Engineer: The target is a CdiI immunity protein domain-containing protein from Polyangiaceae: MVKTQLAAIRRLCADLGLPEGGPYTQDWAYELPEEFRSEAHFYRYVDAYQNAAYGDLERQVLVELTLDVVNDLMQRDGGTGEAAWSTLATVIRRHPGLHRDQVEYWASFDADLEDAFTLTPLVRELWNELYGA
The starting nanobody is: QVQLVESGGRLVQTGGSLRLSCAASGDIDSTDINGWFRQAPGKEREFVAAIIVEDDKTYYADSVAGRFTISRDNAKNTVALQMNSLKPEDTAIYYCAAIFVDGLKGRLVYWGQGTQVTVSS

The predicted pose of the binder on its target:
């Protein structure tokens, strides 16, 4: 059982054939080469999330990775991005407590939308659904 | 909080050897990576060596590969850098680093104060 986010990242890289980056990579998910941030890879990551052998840390890393990838897809092609977002939102709904901090970060409530992520309006809607009163 | 204290930097001649040590204390249980960086006058701080705490896998900058060795002593909470075949280009302040990886927040890096290594021709 992995005990750190770095260990979870390294396990996922081994299992999915992803580059680990250097020892000082600042944001592994964001810094993945473009070839690993495609629509096809998004679905590979969603499938990996279903793996019963993975624990909370692997699932948090996978959600972080898929949020980055869906945000990229939304910027390139809104239709593709919206379909991927719908799938990712379903994944997050399976374990809302586990992903609460990740949803909050991407909701960027302290930022105006023009300074926030492309996904932020959709993430704010999900936040209200899952954690709103 | 993490405190890092380097020692062992001094003046050595080209071709010589030197061992740097770094004592780590504080909230170090979750450290992911220990590393060494260096900064020469007028240059940016550059990566030298790293060791992954989980499995002791090591990484080296091309300029030092084969000459430098990073190691850890878990019992003493120390990190060492053995430097062999030193060149004038290795002259720099050497900094120990403790790195914590957080997927949402990036990396949190604690630095030591540095120790001067000077390699004379």
């Amino acid at each position: 059982m992995v005990k750190t986010q770095l260990a979870a990242i390294r396990r996922l890289c081994a299992d999915l054939g992803l580059p680990e980056g250097g020892p000082y990579t600042q944001d592994w998910a964001y810094e993945l080469p473009e070839e690993f941030r495609s629509e096809a890879h998004f679905y590979r990551y969603v499938d990996a999330y279903q793996n019963a052998a993975y624990g909370d840390l692997e699932r948090q890393v996978l959600v972080e990775l898929t949020l980055d990838v869906v945000n990229d897809l939304m910027q390139r092609d809104g239709g593709t991005g919206e379909a991927a977002w719908s799938t990712l939102a379903t994944v997050i709904r399976r374990h809302p407590g586990l992903h609460r901090d990740q949803v909050e970060y991407w909701a960027s409530f302290d930022a105006d939308l023009e300074d926030a992520f492309t996904l932020t309006p959709l993430v704010r809607e999900l936040w209200n659904e899952l954690y709103g009163a | 909080q993490v405190q890092l204290v380097e020692s062992g930097g001094r003046l050595v001649q080209t071709g010589g050897s030197l061992r740097l040590s770094c004592a780590a204390s504080g909230d170090i249980d979750s450290t992911d990576i220990n590393g060494w960086f260096r900064q020469a006058p007028g240059k940016e701080r550059e990566f030298v060596a790293a060791i992954i705490v989980e499995d002791d896998k090591t990484y080296y900058a091309d300029s030092v590969a084969g000459r430098f060795t990073i190691s850890r002593d878990n019992a003493k909470n120390t990190v060492a850098l053995q430097m062999n075949s030193l060149k004038p280009e290795d002259t720099a302040i050497y900094y120990c680093a403790a790195i914590f990886v957080d997927g949402l927040k990036g990396r949190l890096v604690y630095w030591g104060q540095g120790t001067q290594v000077t390699v004379s021709s």
How does it sit?

Analyst: Numbering each chain sequentially, binder D32, I33, I52 and V101 gather around target L6, while E54 and D55 form salt bridges with target R10. Framework F47 covers target P23 and Y24. In CDR3, L104 meets target D101 and Q102, and R107 hydrogen-bonds to the backbone of target P23 and T25. All structures and effects here come from a prediction model's assessment of the interface, not from measurement.

Engineer: Does E54D+R107P damage the interface?

Analyst: Yes, predicted binding suffers badly, and no reliable pose emerges. The shorter aspartate may struggle to reach target R10, and proline may distort CDR3. Either could be responsible.

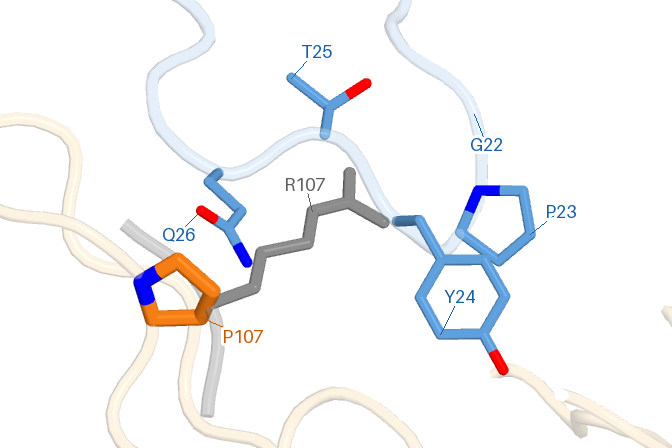
R107P beside target P23 to Q26, with the old side chain gray, the new one orange and target residues blue. Each close-up shows one of several predicted models, with close polar atoms joined by dashes; the text goes by what most predictions agree on, which may be fewer bonds.

Engineer: How would K105T+R107Y change engagement?

Analyst: It greatly weakens modelled engagement, leaving the placement uncertain. Binder K105 has no stable contact to lose, so removing R107's hydrogen bonds may be costly in this setting.

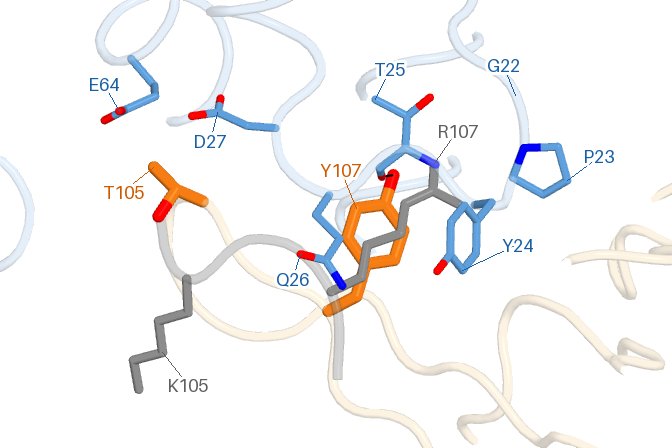
R107Y and K105T with target P23 to D27 and E64.

Engineer: Is G103F+L104I stronger or weaker than the baseline?

Analyst: Stronger, by prediction, so it becomes the baseline. Binder F103 keeps glycine's backbone hydrogen bond to target Q5 and adds packing against Q5, Q60, V61, E64 and Q102. I104 retains leucine's contacts and adds target Y105. The ring plausibly fills unused space, though both substitutions may contribute.

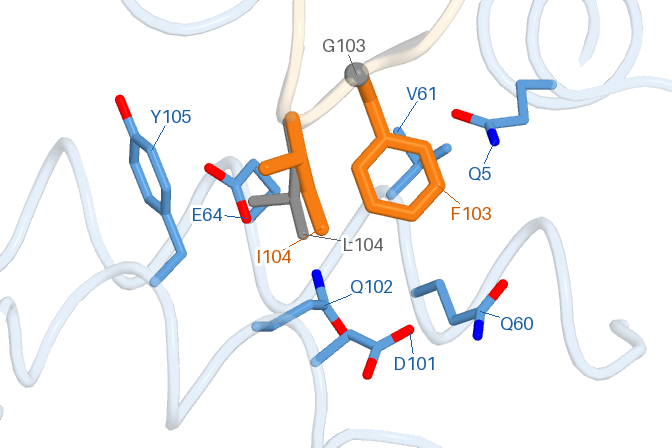
L104I and G103F among target Q5, V61, E64, Q102 and Y105.

Engineer: Does F103G+I104L+G106H+R107M harm binding?

Analyst: Yes, it likely suffers severely, with no dependable pose. The mutant undoes both gains, removes R107's hydrogen-bonding side chain and replaces a flexible glycine skimming target Q26. These effects cannot be separated.

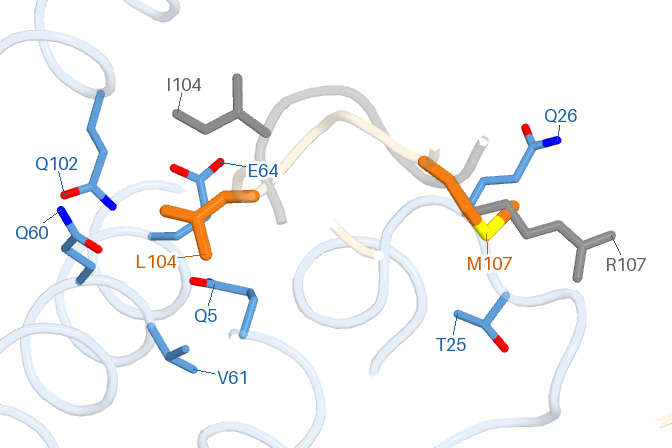
I104L and R107M near target T25, Q26, E64 and Q102.

Engineer: What does D32E+K105T do to engagement?

Analyst: It is predicted to weaken it sharply, and the model cannot settle on a pose. Binder D32 in CDR1 rests against target L6, where a longer acid may fit poorly, but K105T could also be responsible.

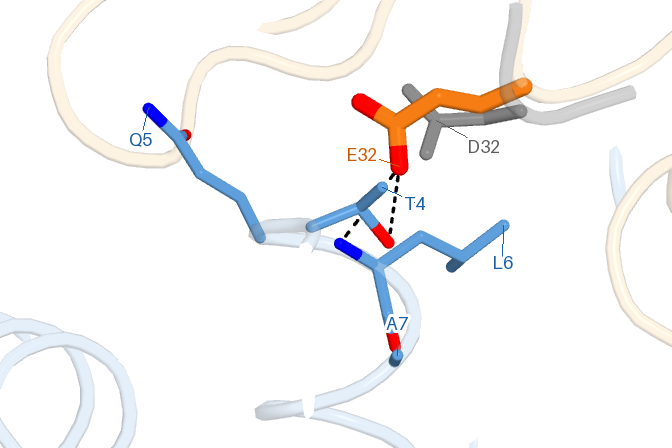
D32E beside target T4 to A7.

Engineer: Is I99Q+G106R stronger or weaker?

Analyst: Neither, it is predicted about on par, so the baseline stays. Binder Q99 and I33 gain packing on target Y24, while E54 loses target A7. R106 finds no lasting partner.

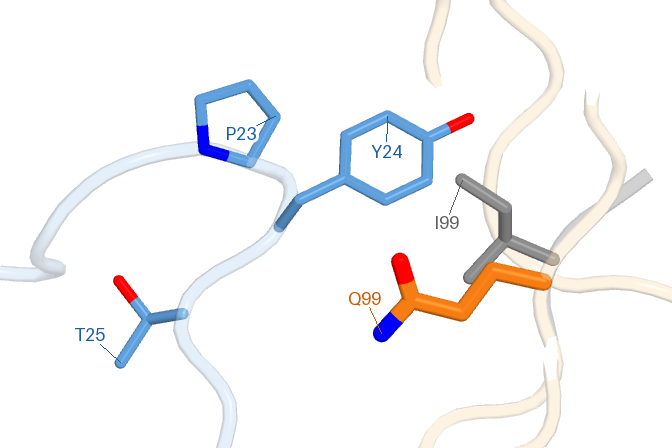
I99Q beside target P23, Y24 and T25.

Engineer: Does I33V+I99Q+G106R+R107Y damage the interface?

Analyst: No, it likely benefits binding, and all four carry forward. Binder V33 trades target L6 and P23 for Y24, and Q99 hydrogen-bonds to the backbone of target Y24 and T25. Y107 lies along target T25 to D27, bonding to W28's backbone, while R106 remains unpartnered. Since I99Q+G106R alone is neutral, the gain appears to need I33V, R107Y or both.

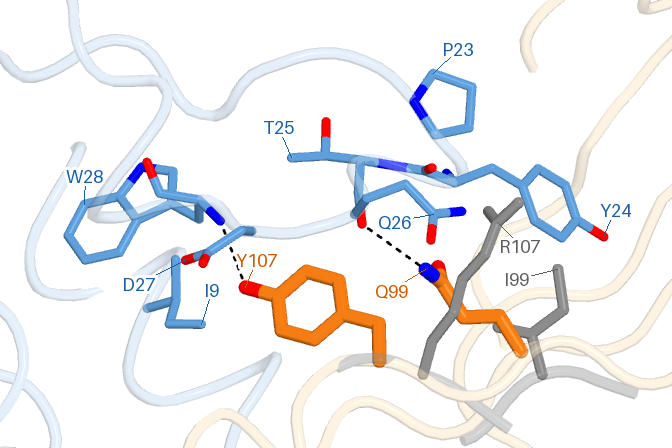
R107Y and I99Q along target P23 to W28.

Engineer: How would D102K+K105T change engagement?

Analyst: It greatly strengthens predicted engagement and becomes the baseline. Binder position 102 gives up its hydrogen bond to target Q5. T105, unlike the idle lysine, hydrogen-bonds to target D27, pairs backbones with W28 and packs against W28, A29 and E64.

The pose shifts too. Binder F103 now meets target D101, Q102 and Y105, I104 takes over the patch around V61, and R106 forms salt bridges with D27 and E64. K105T appears in two much weaker mutants, so its value probably depends on its neighbours.

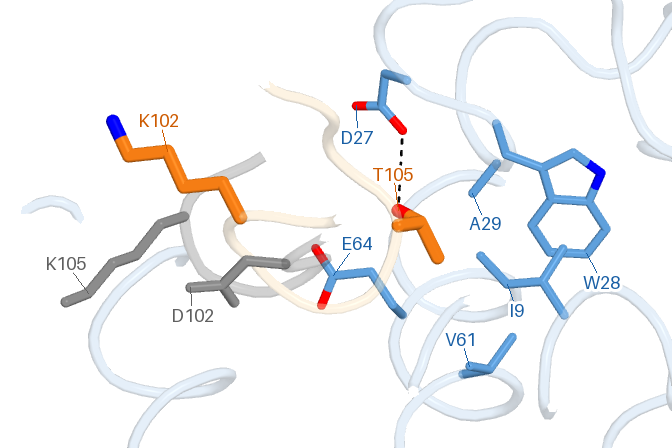
K105T and D102K near target D27, W28, A29 and E64, with the old binder laid onto the new pose.

Engineer: Is I104L+Y107R stronger or weaker?

Analyst: Much weaker, as modelled. Binder L104 loses target V61. R107 keeps the backbone pairing with target Q26 and bonds to T25's backbone, but lacks tyrosine's packing on T25, Q26 and W28. This pose seems to depend on close side-chain fit at one or both positions.

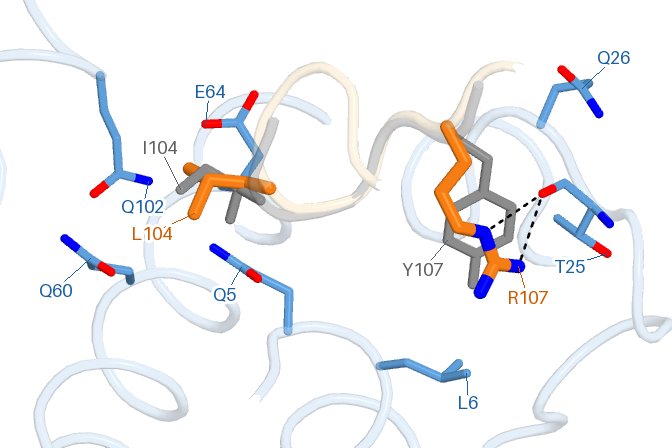
I104L and Y107R with target T25, Q26, Q60, E64 and Q102.

Engineer: Does V101Q+F103K+I104Y+R106Y hurt the interface?

Analyst: Yes, expected binding drops steeply, with no trustworthy pose. Binder V101, which rests on target Q5 and L6, turns polar, F103's ring gives way to a charge, I104 grows bulkier and R106 can no longer form salt bridges. Any of these could matter.

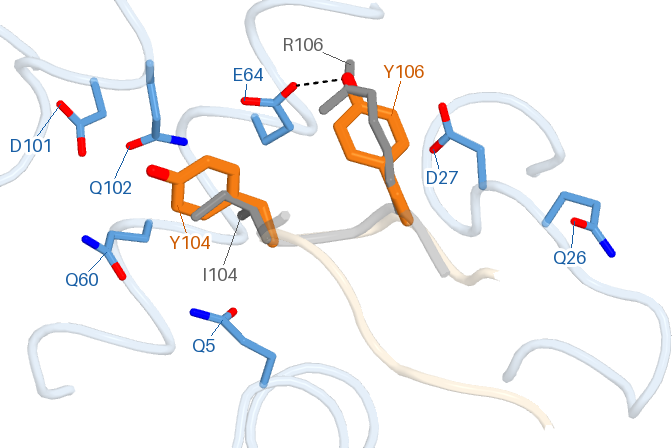
I104Y and R106Y near target D27, Q60, E64 and Q102.

Engineer: What happens to engagement with T105D+Y107L?

Analyst: It weakens greatly in the prediction, and the placement becomes unreliable. Aspartate may be repelled by target D27 and E64, which threonine contacts without a charge. Leucine may also cover target T25, Q26 and W28 less well than tyrosine.

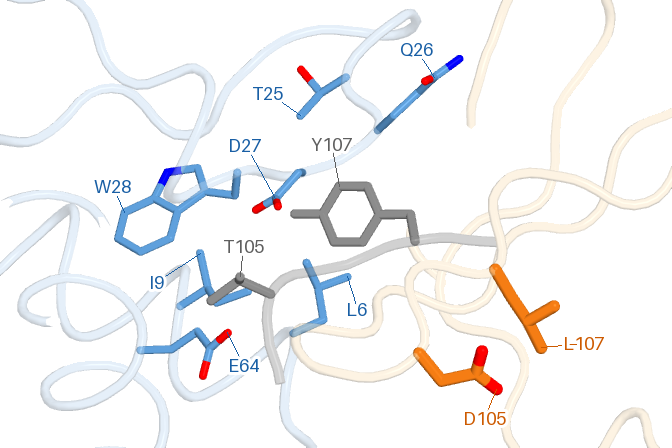
T105D and Y107L near target T25 to W28 and E64, with the mutant laid onto the baseline pose.

Engineer: Is V33I+I104L+T105R+Y107R stronger or weaker?

Analyst: Far weaker by prediction, without a convincing pose. It contains the unfavorable I104L+Y107R pair, so it says little about the others, though arginine may crowd threonine's site against target W28.

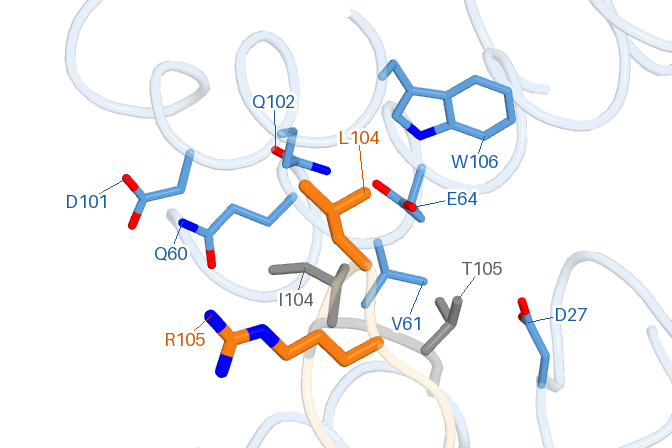
I104L and T105R near target D27, V61 and E64, with the mutant laid onto the baseline pose.

Engineer: Does V33I+V101S+F103H+T105L damage the interface?

Analyst: Yes, binding likely suffers heavily. Binder I33 gains target Y24 and S101 hydrogen-bonds to target Q5, but S101 loses L6, and H103 keeps only target Y105. L105 finds greasy contacts with target I9 and V61 while losing threonine's bonds to D27 and W28. The new contacts apparently cannot make up for those losses.

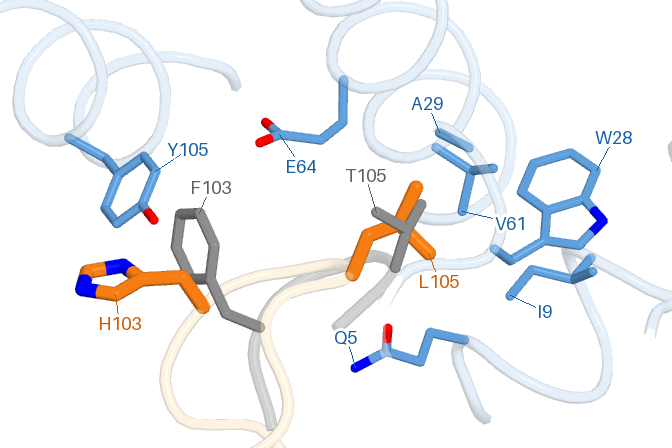
T105L and F103H with target I9, W28, V61, E64 and Y105.

Engineer: How would D32E+R106M alter engagement?

Analyst: It weakens computed engagement substantially. Binder E32 adds hydrogen bonds to target T4 and L6's backbone. M106 still lies against target D27 and Y105, but loses the salt bridges to D27 and E64 and the hydrogen bond to Y105. Lost charge pairing is a plausible cause, although D32E appears in another much weaker mutant.

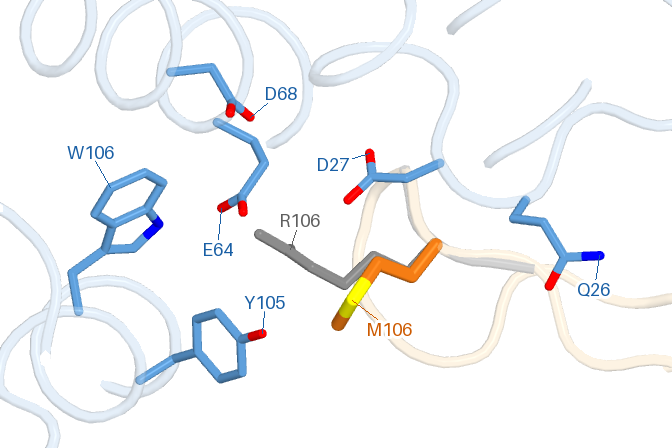
R106M among target D27, E64, D68 and Y105.

Engineer: Is I52V+V101T stronger or weaker?

Analyst: Neither, predicted binding is about level, and the baseline stays. Binder V52 still touches target R10. T101, similar in shape to valine, keeps target Q5 but loses L6, which binder Y107 picks up.

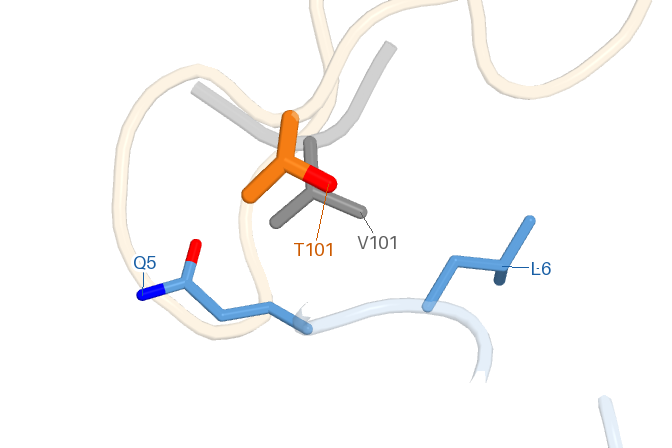
V101T beside target Q5 and L6.

Engineer: Which design comes out best overall?

Analyst: The one carrying I33V+I99Q+D102K+G103F+L104I+K105T+G106R+R107Y, predicted with a confident interface to bind far better than the start: QVQLVESGGRLVQTGGSLRLSCAASGDIDSTDVNGWFRQAPGKEREFVAAIIVEDDKTYYADSVAGRFTISRDNAKNTVALQMNSLKPEDTAIYYCAAQFVKFITRYLVYWGQGTQVTVSS

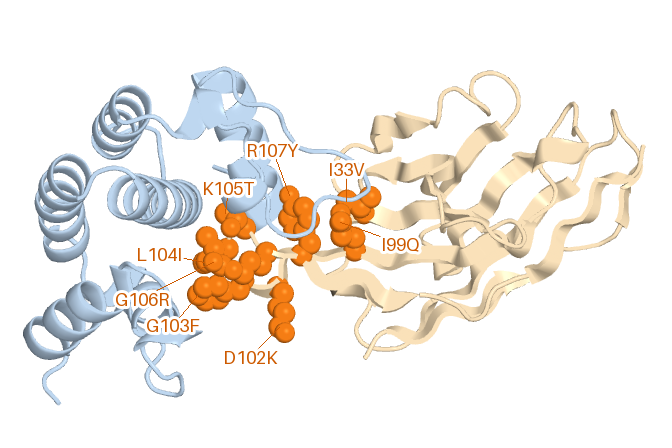
The whole final complex, with the target pale blue, the binder pale orange and side chains differing from the start as orange spheres.

Engineer: What does this target want from a binder?

Analyst: The predictions favor a closely fitted CDR3. That means an aromatic ring at binder 103 against target Q102 and Y105, isoleucine at 104 against V61, and a small hydroxyl-bearing residue at 105 beside D27 and W28. They also favor a positive charge at 106 for target D27 and E64, and tyrosine at 107 along T25 to W28. In support, binder F37 and F47 cover target P23 and Y24, while the acids at 54 and 55 pair with R10.

Conservative changes at binder 52 and 101 appear tolerated. The predictions argue against charged or larger residues at 105, uncharged replacements for R106, reverting 104 and 107 together, and possibly lengthening D32. Every mutant combines substitutions, so these preferences are inferences that hold best as a set.